Editing a nanobody against an RNA-binding protein

A phenylalanine follows a histidine, a proline and a second histidine in one loop of our target, an RNA-binding protein, making an unusual run of ring-shaped residues. The chain used here may be a single domain of the protein, and the binder is a 126-residue nanobody. Every structure and every call on binding comes from prediction, and none from measurement.

The target sequence is: MATLTLPLKSEYFEAIKQGEKREEFRLVTPYWRKRLEGRCYDSIELTCGYPKRDDLSRRLKRPWKGYRITTLTHPHFGDEPVQVYAINVEQ

The starting nanobody is: QVQLQESGGGLVQAGGSLRLSCAASGNLSSILLVGWYRQAPGKERELVASISNRGSTNYADSVKGRFTISRDNAKNTVYLQMNSLKPEDTAVYYCAAVLPEDFSLSLNGRVYFPYWGQGTQVTVSS

In silico complex, binder last:
């Protein structure tokens, strides 16, 4: 059984837990391409920061529902669109 | 993993200038974004300026035209040139960074910065 683990800022972790945030974004990079494309996961584990192994209150495990590739713009990157993976984090 | 160290803070008269430096461990060109944040007493931390690995800059409205962010990849250093300083610029200034593999963006447009320096105090007197 393969699990993808994503550490998150507490605000994003909590928004996912409450159902307010349905996708988590990562840049399309060689690192994320290697972790996402062509891989078979059964589950995704979202963590609030980097908790100790036994801190279950800062971990949220959900079924793996895949991702999509899309583009977005952001002031930090000027006018140039950036390509991202939008990872489904819904329950 | 990246370590950040700020320098250049201090006491300055209103209308004066300071240049802050943020020295990064490792290769600055491998860092996706470097941002300067500030936090005044009793206030929330706010973004002041940022610069991307491609050189794109972004500024808070309150500092536009007065502050300039720049980078020197050979020295692994990001600078914040602060001109026309006002008492309301008084704060602890923090350097923060994002690596490409750690990039995360909420739908409300906030970028999470996982790496922070210790901060440097800037005090602007009347």
């Amino acid at each position: 059984m393969a699990t993808l683990t994503l550490p998150l800022k507490s605000e994003y972790f909590e928004a996912i837990k409450q159902g307010e945030k349905r996708e988590e974004f990562r840049l399309v990079t060689p690192y994320w391409r290697k972790r996402l494309e062509g891989r078979c996961y059964d589950s995704i584990e979202l963590t609030c920061g980097y908790p100790k192994r036994d801190d279950l209150s800062r971990r949220l495990k959900r079924p793996w529902k895949g991702y999509r590739i899309t583009t977005l713009t952001h002031p930090h990157f000027g006018d140039e669109p950036v390509q991202v993976y939008a990872i489904n984090v819904e329950q | 993993q990246v370590q950040l160290q700020e320098s250049g803070g201090g006491l300055v008269q209103a209308g004066g200038s300071l240049r802050l430096s943020c020295a990064a461990s490792g290769n600055l060109s491998s860092i996706l974004l470097v941002g300067w944040y500030r936090q005044a007493p009793g206030k929330e931390r706010e973004l002041v300026a940022s610069i991307s690995n491609r050189g794109s800059t972004n500024y808070a409205d309150s500092v536009k035209g007065r502050f300039t962010i720049s980078r020197d990849n050979a020295k692994n250093t990001v600078y914040l040139q602060m001109n026309s300083l006002k008492p309301e610029d008084t704060a602890v200034y923090y350097c923060a960074a994002v690596l490409p593999e750690d990039f995360s963006l909420s739908l409300n447009g906030r970028v999470y910065f996982p790496y922070w320096g210790q901060g440097t105090q800037v005090t602007v007197s009347s």

Residues are numbered sequentially along each chain, not by an antibody scheme. Each round edits the best design so far, the baseline. The starting nanobody has no reliable placement on the target.

Round 1 makes S56A in CDR2, and the predicted interface is likely about as good as the baseline's. The edit removes a hydroxyl, but neither version settles on the target, so there are no contacts to compare. Serine stays.

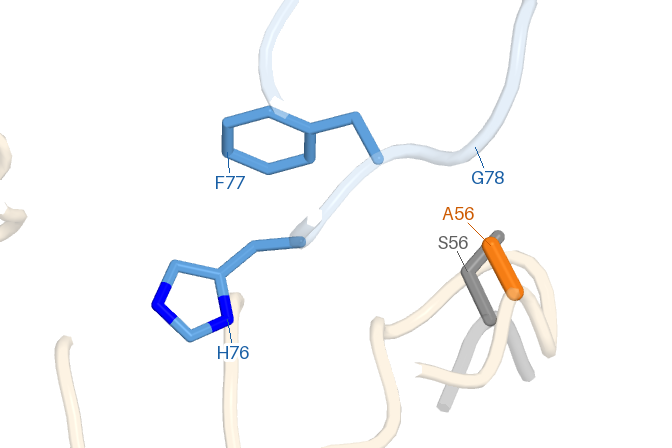
S56A near target H76, F77 and G78, with the old side chain gray, the new one orange and target residues blue. These views use one predicted model apiece and draw its polar contacts as dashes; some don't hold up in repeat predictions, and the text doesn't count them.

Round 2 tries V111M in CDR3, and the call is that predicted binding is flat. A longer, more flexible hydrophobic side chain leaves the placement unresolved, and valine is kept.

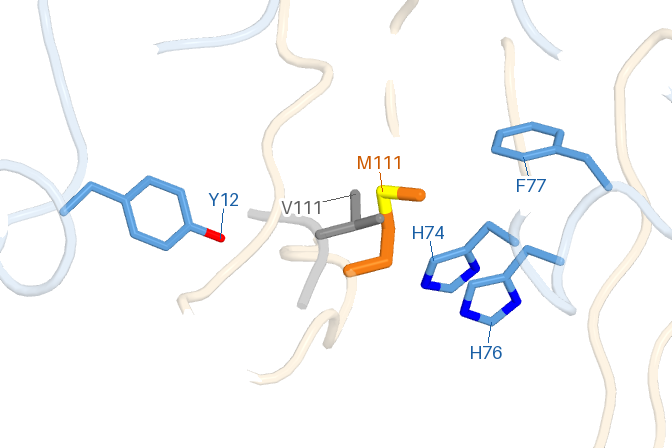
V111M with target Y12, H74, H76 and F77.

In round 3, L33Q in CDR1 lowers the expected affinity relative to the baseline. A polar amide replaces a hydrocarbon side chain, but with neither design docked convincingly, contacts cannot explain the drop. Leucine stays.

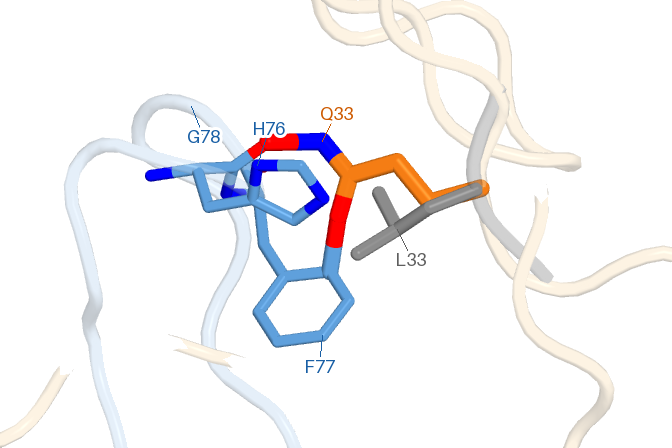
L33Q with target H76, F77 and G78, the old binder laid onto the new pose.

Round 4 brings S104T in CDR3, and the modelled grip tightens greatly. The nanobody now takes up a definite position. Its T104 rests against target Y12 and hydrogen bonds to target E24, R26 and the backbone of F25, all along one strand. Serine has a hydroxyl too, so the added methyl probably helps by meeting the tyrosine and restricting where that hydroxyl points. This becomes the baseline.

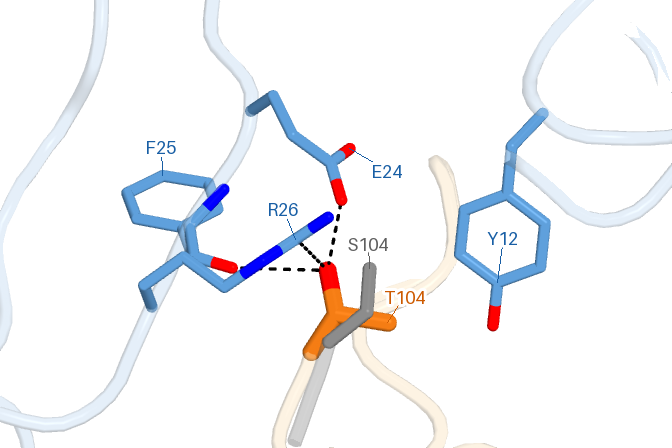
S104T with target Y12, E24, F25 and R26.

Round 5 is S52F in CDR2, which the prediction marks as probably a better binder. The serine touches only target F77, whereas the ring also reaches target E80 and V82. Elsewhere, binder F103 and L105 pick up target L72, while binder R54 loses its salt bridge to target E80 and binder S56 comes off target F77. The broader nonpolar contact plausibly outweighs those losses. S52F is carried forward.

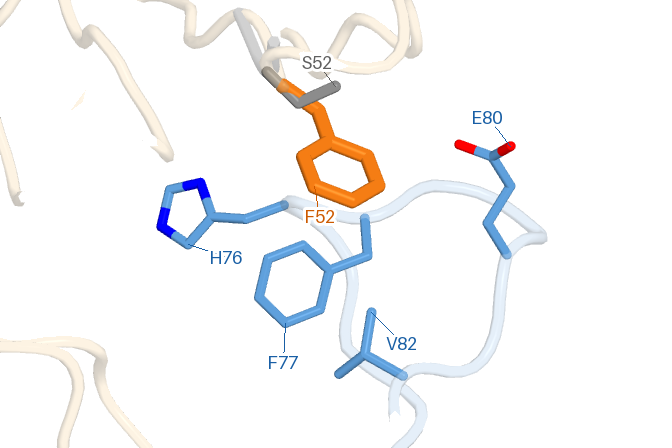
S52F with target H76, F77, E80 and V82.

If we introduce L32A+L33I+R54K+S56A in round 6, we see much looser predicted binding. In the baseline, binder L32 lies against target L27 and F77, and binder L33 against target H76 and F77. Target E80 touches binder R54 and hydrogen bonds with binder S56. The variant has no dependable placement. Shrinking L32 is a reasonable suspect, but the four edits cannot be separated, and all are dropped.

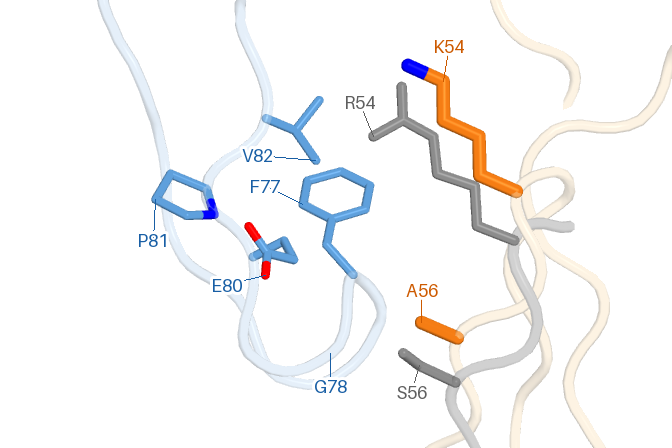
The S56A and R54K edits with target F77, G78, E80, P81 and V82.

Round 7 makes F113M in CDR3, and the computed interface is likely worse than the baseline's. The phenylalanine leans on target H76, while methionine finds no lasting contact. Losing that ring-to-ring packing may be the cost in this background, and the edit is set aside.

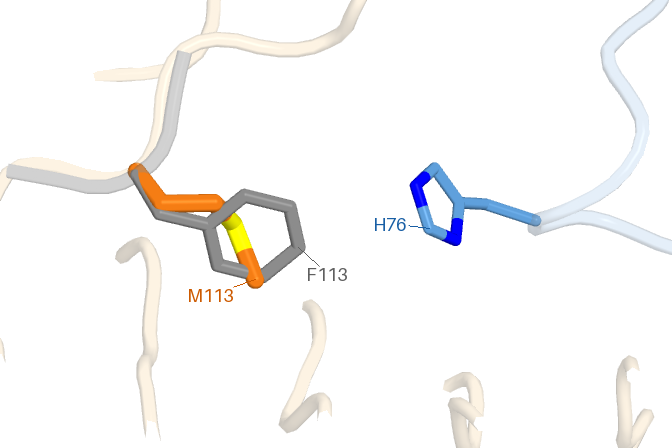
F113M with target H76.

For T104E in round 8, the call is that predicted binding is sharply down. Glutamate still touches target Y12 but lacks threonine's hydrogen bonds to target E24 and the F25 backbone. Binder E101 also leaves target Y31, and binder L105 leaves target F25. A carboxylate cannot donate a hydrogen bond as the hydroxyl does, and it is probably repelled by target E24. Threonine stays.

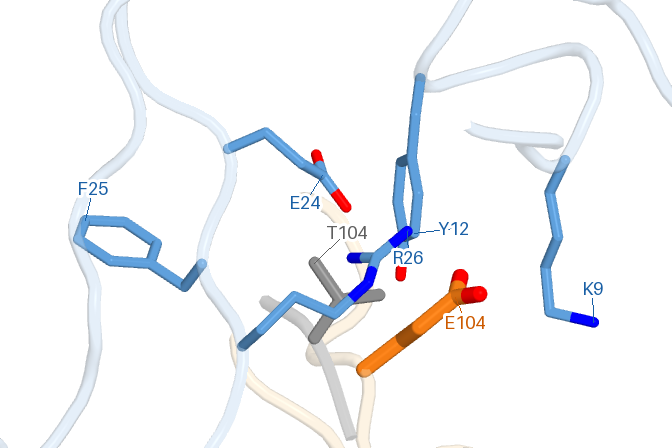
T104E with target K9, Y12, E24, F25 and R26.

In round 9, L105K in CDR3 greatly lowers the expected affinity. The leucine sits against target F25 and L72, and its backbone hydrogen bonds to target K21. With lysine, the nanobody no longer docks convincingly. Lysine offers the same backbone, so the likely trouble is a charge brought onto a hydrophobic patch. Leucine is kept.

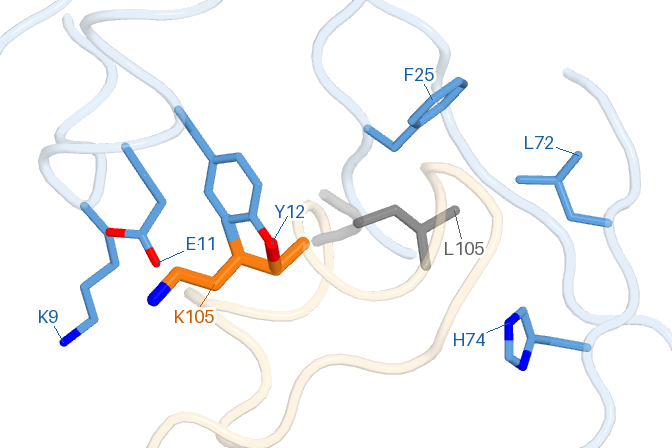
L105K with target K9, E11, Y12, F25, L72 and H74.

With F52I in round 10, the modelled grip loosens a great deal. Isoleucine keeps target F77 but does not reach target E80 or V82. Binder R54 regains its salt bridge to target E80, yet binder L33 loses target F77 and binder F103 loses target L72. Hydrophobicity alone is apparently not enough, and a side chain branched close to the backbone may fit awkwardly here. The baseline stands.

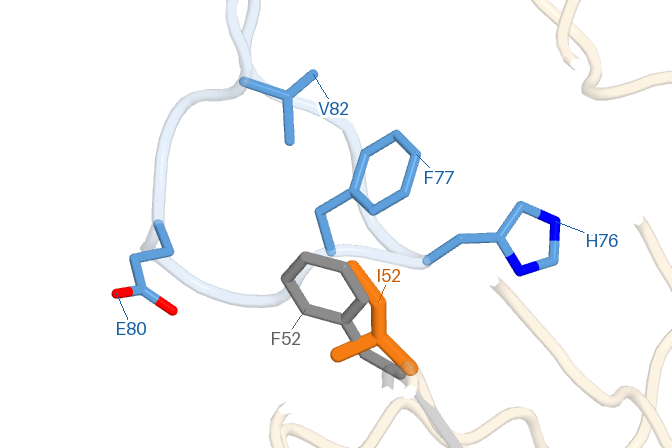
F52I with target H76, F77, E80 and V82.

Round 11 combines F52S+N53S+N108S+F113M, and the prediction marks it as probably a better binder. Back as serine, binder position 52 touches only target F77, and binder M113 gives up the contact with target H76. Binder positions 53 in CDR2 and 108 in CDR3 make no persistent contact before or after. Elsewhere, salt bridges form from binder R54 to target E80 and from binder R110 to target E11, and binder S56 returns to target F77. Against that, binder L33, E101 and F103 lose their packing with target F77, Y31 and L72, respectively.

The salt bridges may pay for the lost packing, but no single edit can take the credit. S52 and M113 each fare worse than phenylalanine in the earlier single comparisons, so their costs seem to be either outweighed or altered in this setting. All four edits enter the baseline.

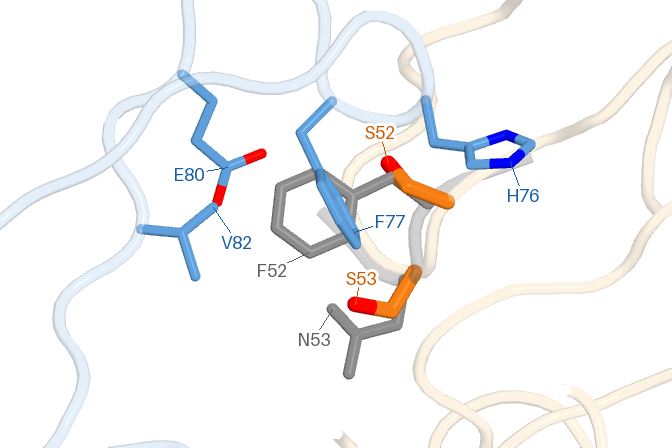
The F52S and N53S edits with target H76, F77, E80 and V82.

If we introduce S106T in CDR3 for round 12, we see far looser predicted binding. Both residues lie against target Y12. Binder F103 gains target V84 and binder L107 gains target A15, but the salt bridge from binder R110 to target E11 disappears. The extra methyl may nudge the loop out of its favored shape, although the contacts hardly account for so large a fall. The substitution that helps at 104 does not transfer to 106, and serine stays.

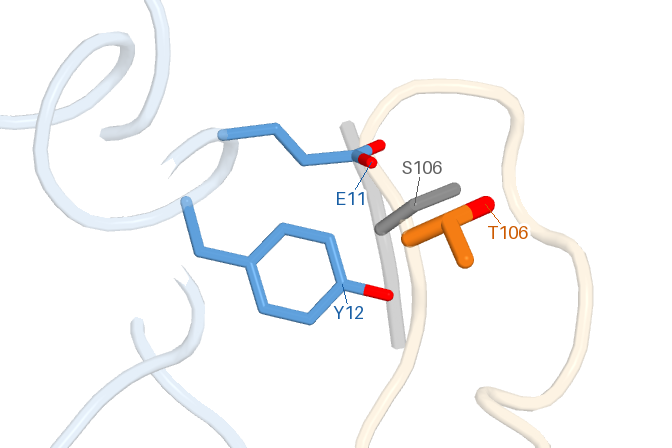
S106T with target E11 and Y12.

Round 13 makes L105D, and the predicted interface is likely far worse than the baseline's. Leucine here covers target F25 and keeps its backbone hydrogen bond to target K21, while the aspartate variant cannot be placed with confidence. Charges of both signs have now done badly, which suggests a need for nonpolar packing. The edit is dropped.

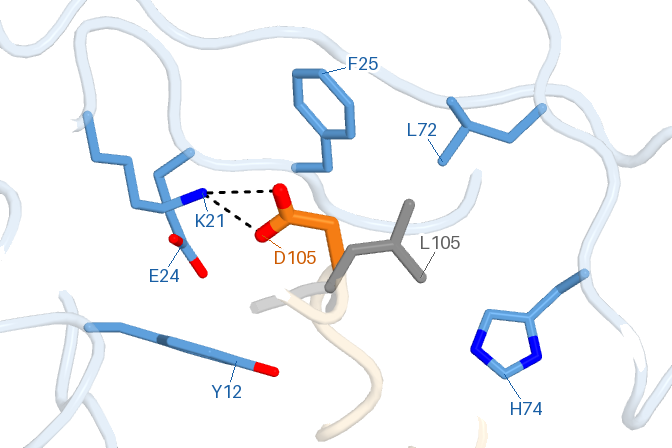
L105D with target Y12, K21, E24, F25, L72 and H74.

For S56H in round 14, the call is that computed binding is about flat. Serine touches target F77 and hydrogen bonds to its backbone. Histidine loses that bond but lies along both target F77 and G78, which looks like an even trade. The baseline keeps serine.

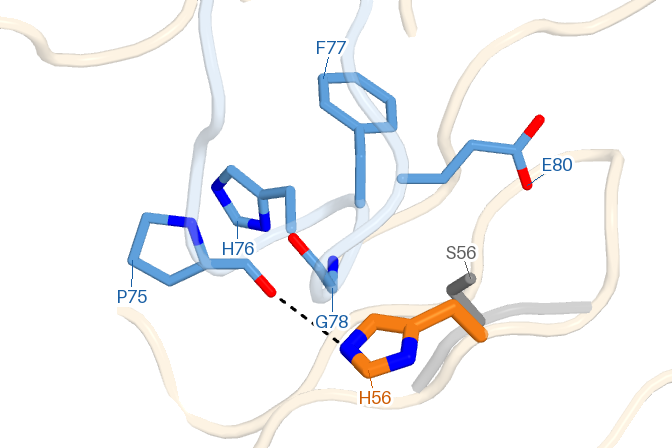
S56H with target P75, H76, F77, G78 and E80.

In round 15, S50D in CDR2 lowers the expected affinity steeply. The serine hydrogen bonds to target H76, and with aspartate the docking becomes uncertain. Aspartate can pair with histidine in principle, but here a larger, charged group may be crowded or too costly to strip of water. Serine stays.

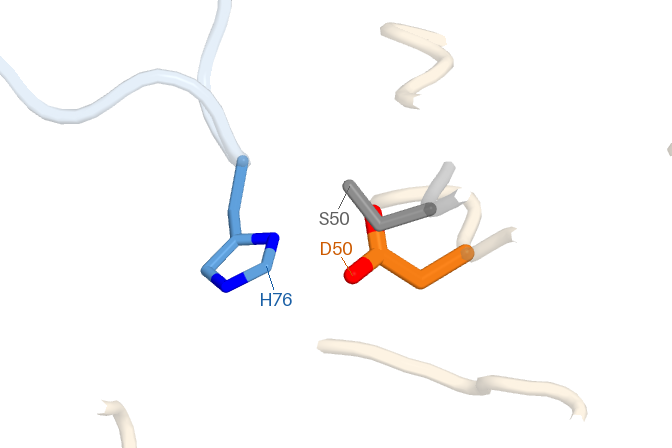
S50D with target H76.

Round 16 tries P100Q in CDR3, and the modelled grip loosens markedly. Proline only grazes target L27 and T29, whereas glutamine packs against L27, so the contacts do not explain the result. Proline restricts its own backbone and may help hold CDR3 in its binding shape. It is retained.

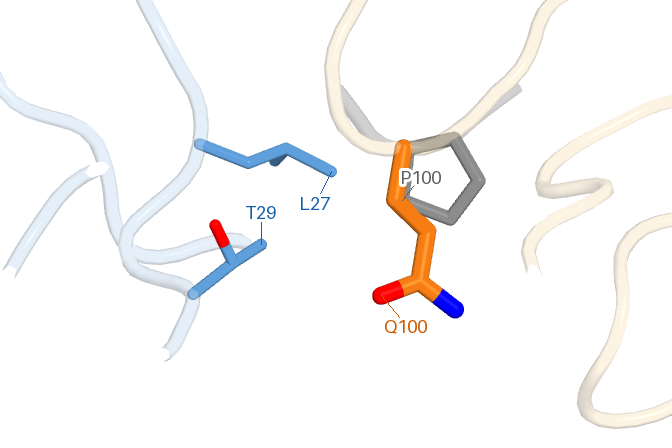
P100Q with target L27 and T29.

Round 17 is F103V in CDR3, which the prediction marks as probably a much worse binder. The phenylalanine spans target L27 on the strand and target F77 in the loop. The valine variant has no trustworthy placement, presumably because it is too short to bridge them. Phenylalanine stays.

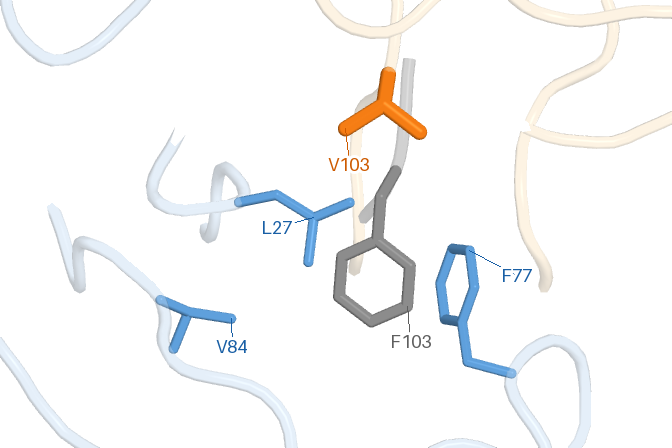
F103V with target L27, F77 and V84.

If we introduce L32M+T104Y+L105F+V111I in round 18, we see far looser predicted binding. All four binder positions are in contact beforehand: L32 with target L27 and F77, T104 with target Y12, E24 and F25, L105 with target K21 and F25, and V111 with target H74 and H76. Afterwards there is no settled complex. Longer or bulkier side chains may overfill a close fit, but the blame cannot be assigned to any one, and none is kept.

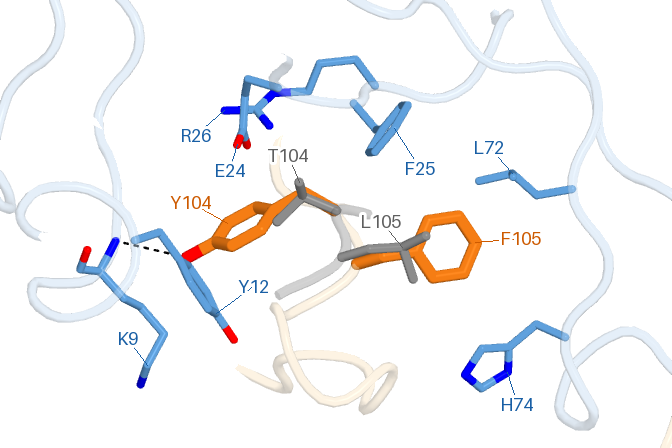
The T104Y and L105F edits with target K9, Y12, E24, F25, R26, L72 and H74.

The best design overall comes from round 11 and is predicted to bind far better than the start, with a confidently modelled interface. It carries N53S+S104T+N108S+F113M, position 52 having returned to serine.

Its sequence is: QVQLQESGGGLVQAGGSLRLSCAASGNLSSILLVGWYRQAPGKERELVASISSRGSTNYADSVKGRFTISRDNAKNTVYLQMNSLKPEDTAVYYCAAVLPEDFTLSLSGRVYMPYWGQGTQVTVSS

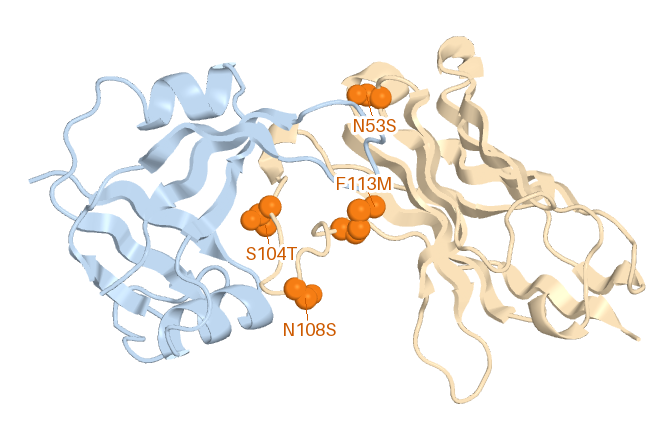
The whole final complex, with the target pale blue, the binder pale orange and the side chains that differ from the start as orange spheres.

What the predictions favor against this target is, first, a CDR3 fitted closely to the target's E24 to L27 strand and the helix bearing Y12. Binder position 104 does best with threonine, which offers hydrogen bonds to the strand and packing for the tyrosine. Beside it, the predictions prefer a large aromatic at 103, a nonpolar leucine at 105, a small serine at 106 and proline at 100. Binder L107 extends the surface to target E20 and K21, and binder Y112 to target K9 and Y12, though neither is tested by an edit.

Second, they favor covering the target's H74 to F77 loop with hydrophobic side chains, binder L32, L33, V111 and framework L47, interspersed with small hydroxyls, notably binder S50 against target H76. Binder position 56 tolerates histidine, and 52 takes phenylalanine or serine depending on the accompanying edits. The best design also pairs binder R54 and R110 with target E80 and E11, although the worth of those salt bridges is never isolated.

On the binder, the predictions argue against charge at 105, a carboxylate at 50 or 104, isoleucine at 52, threonine at 106, a shortened side chain at 103, and replacing several well-packed residues at once. They also caution against treating a residue as expendable because, like P100, it scarcely meets the target.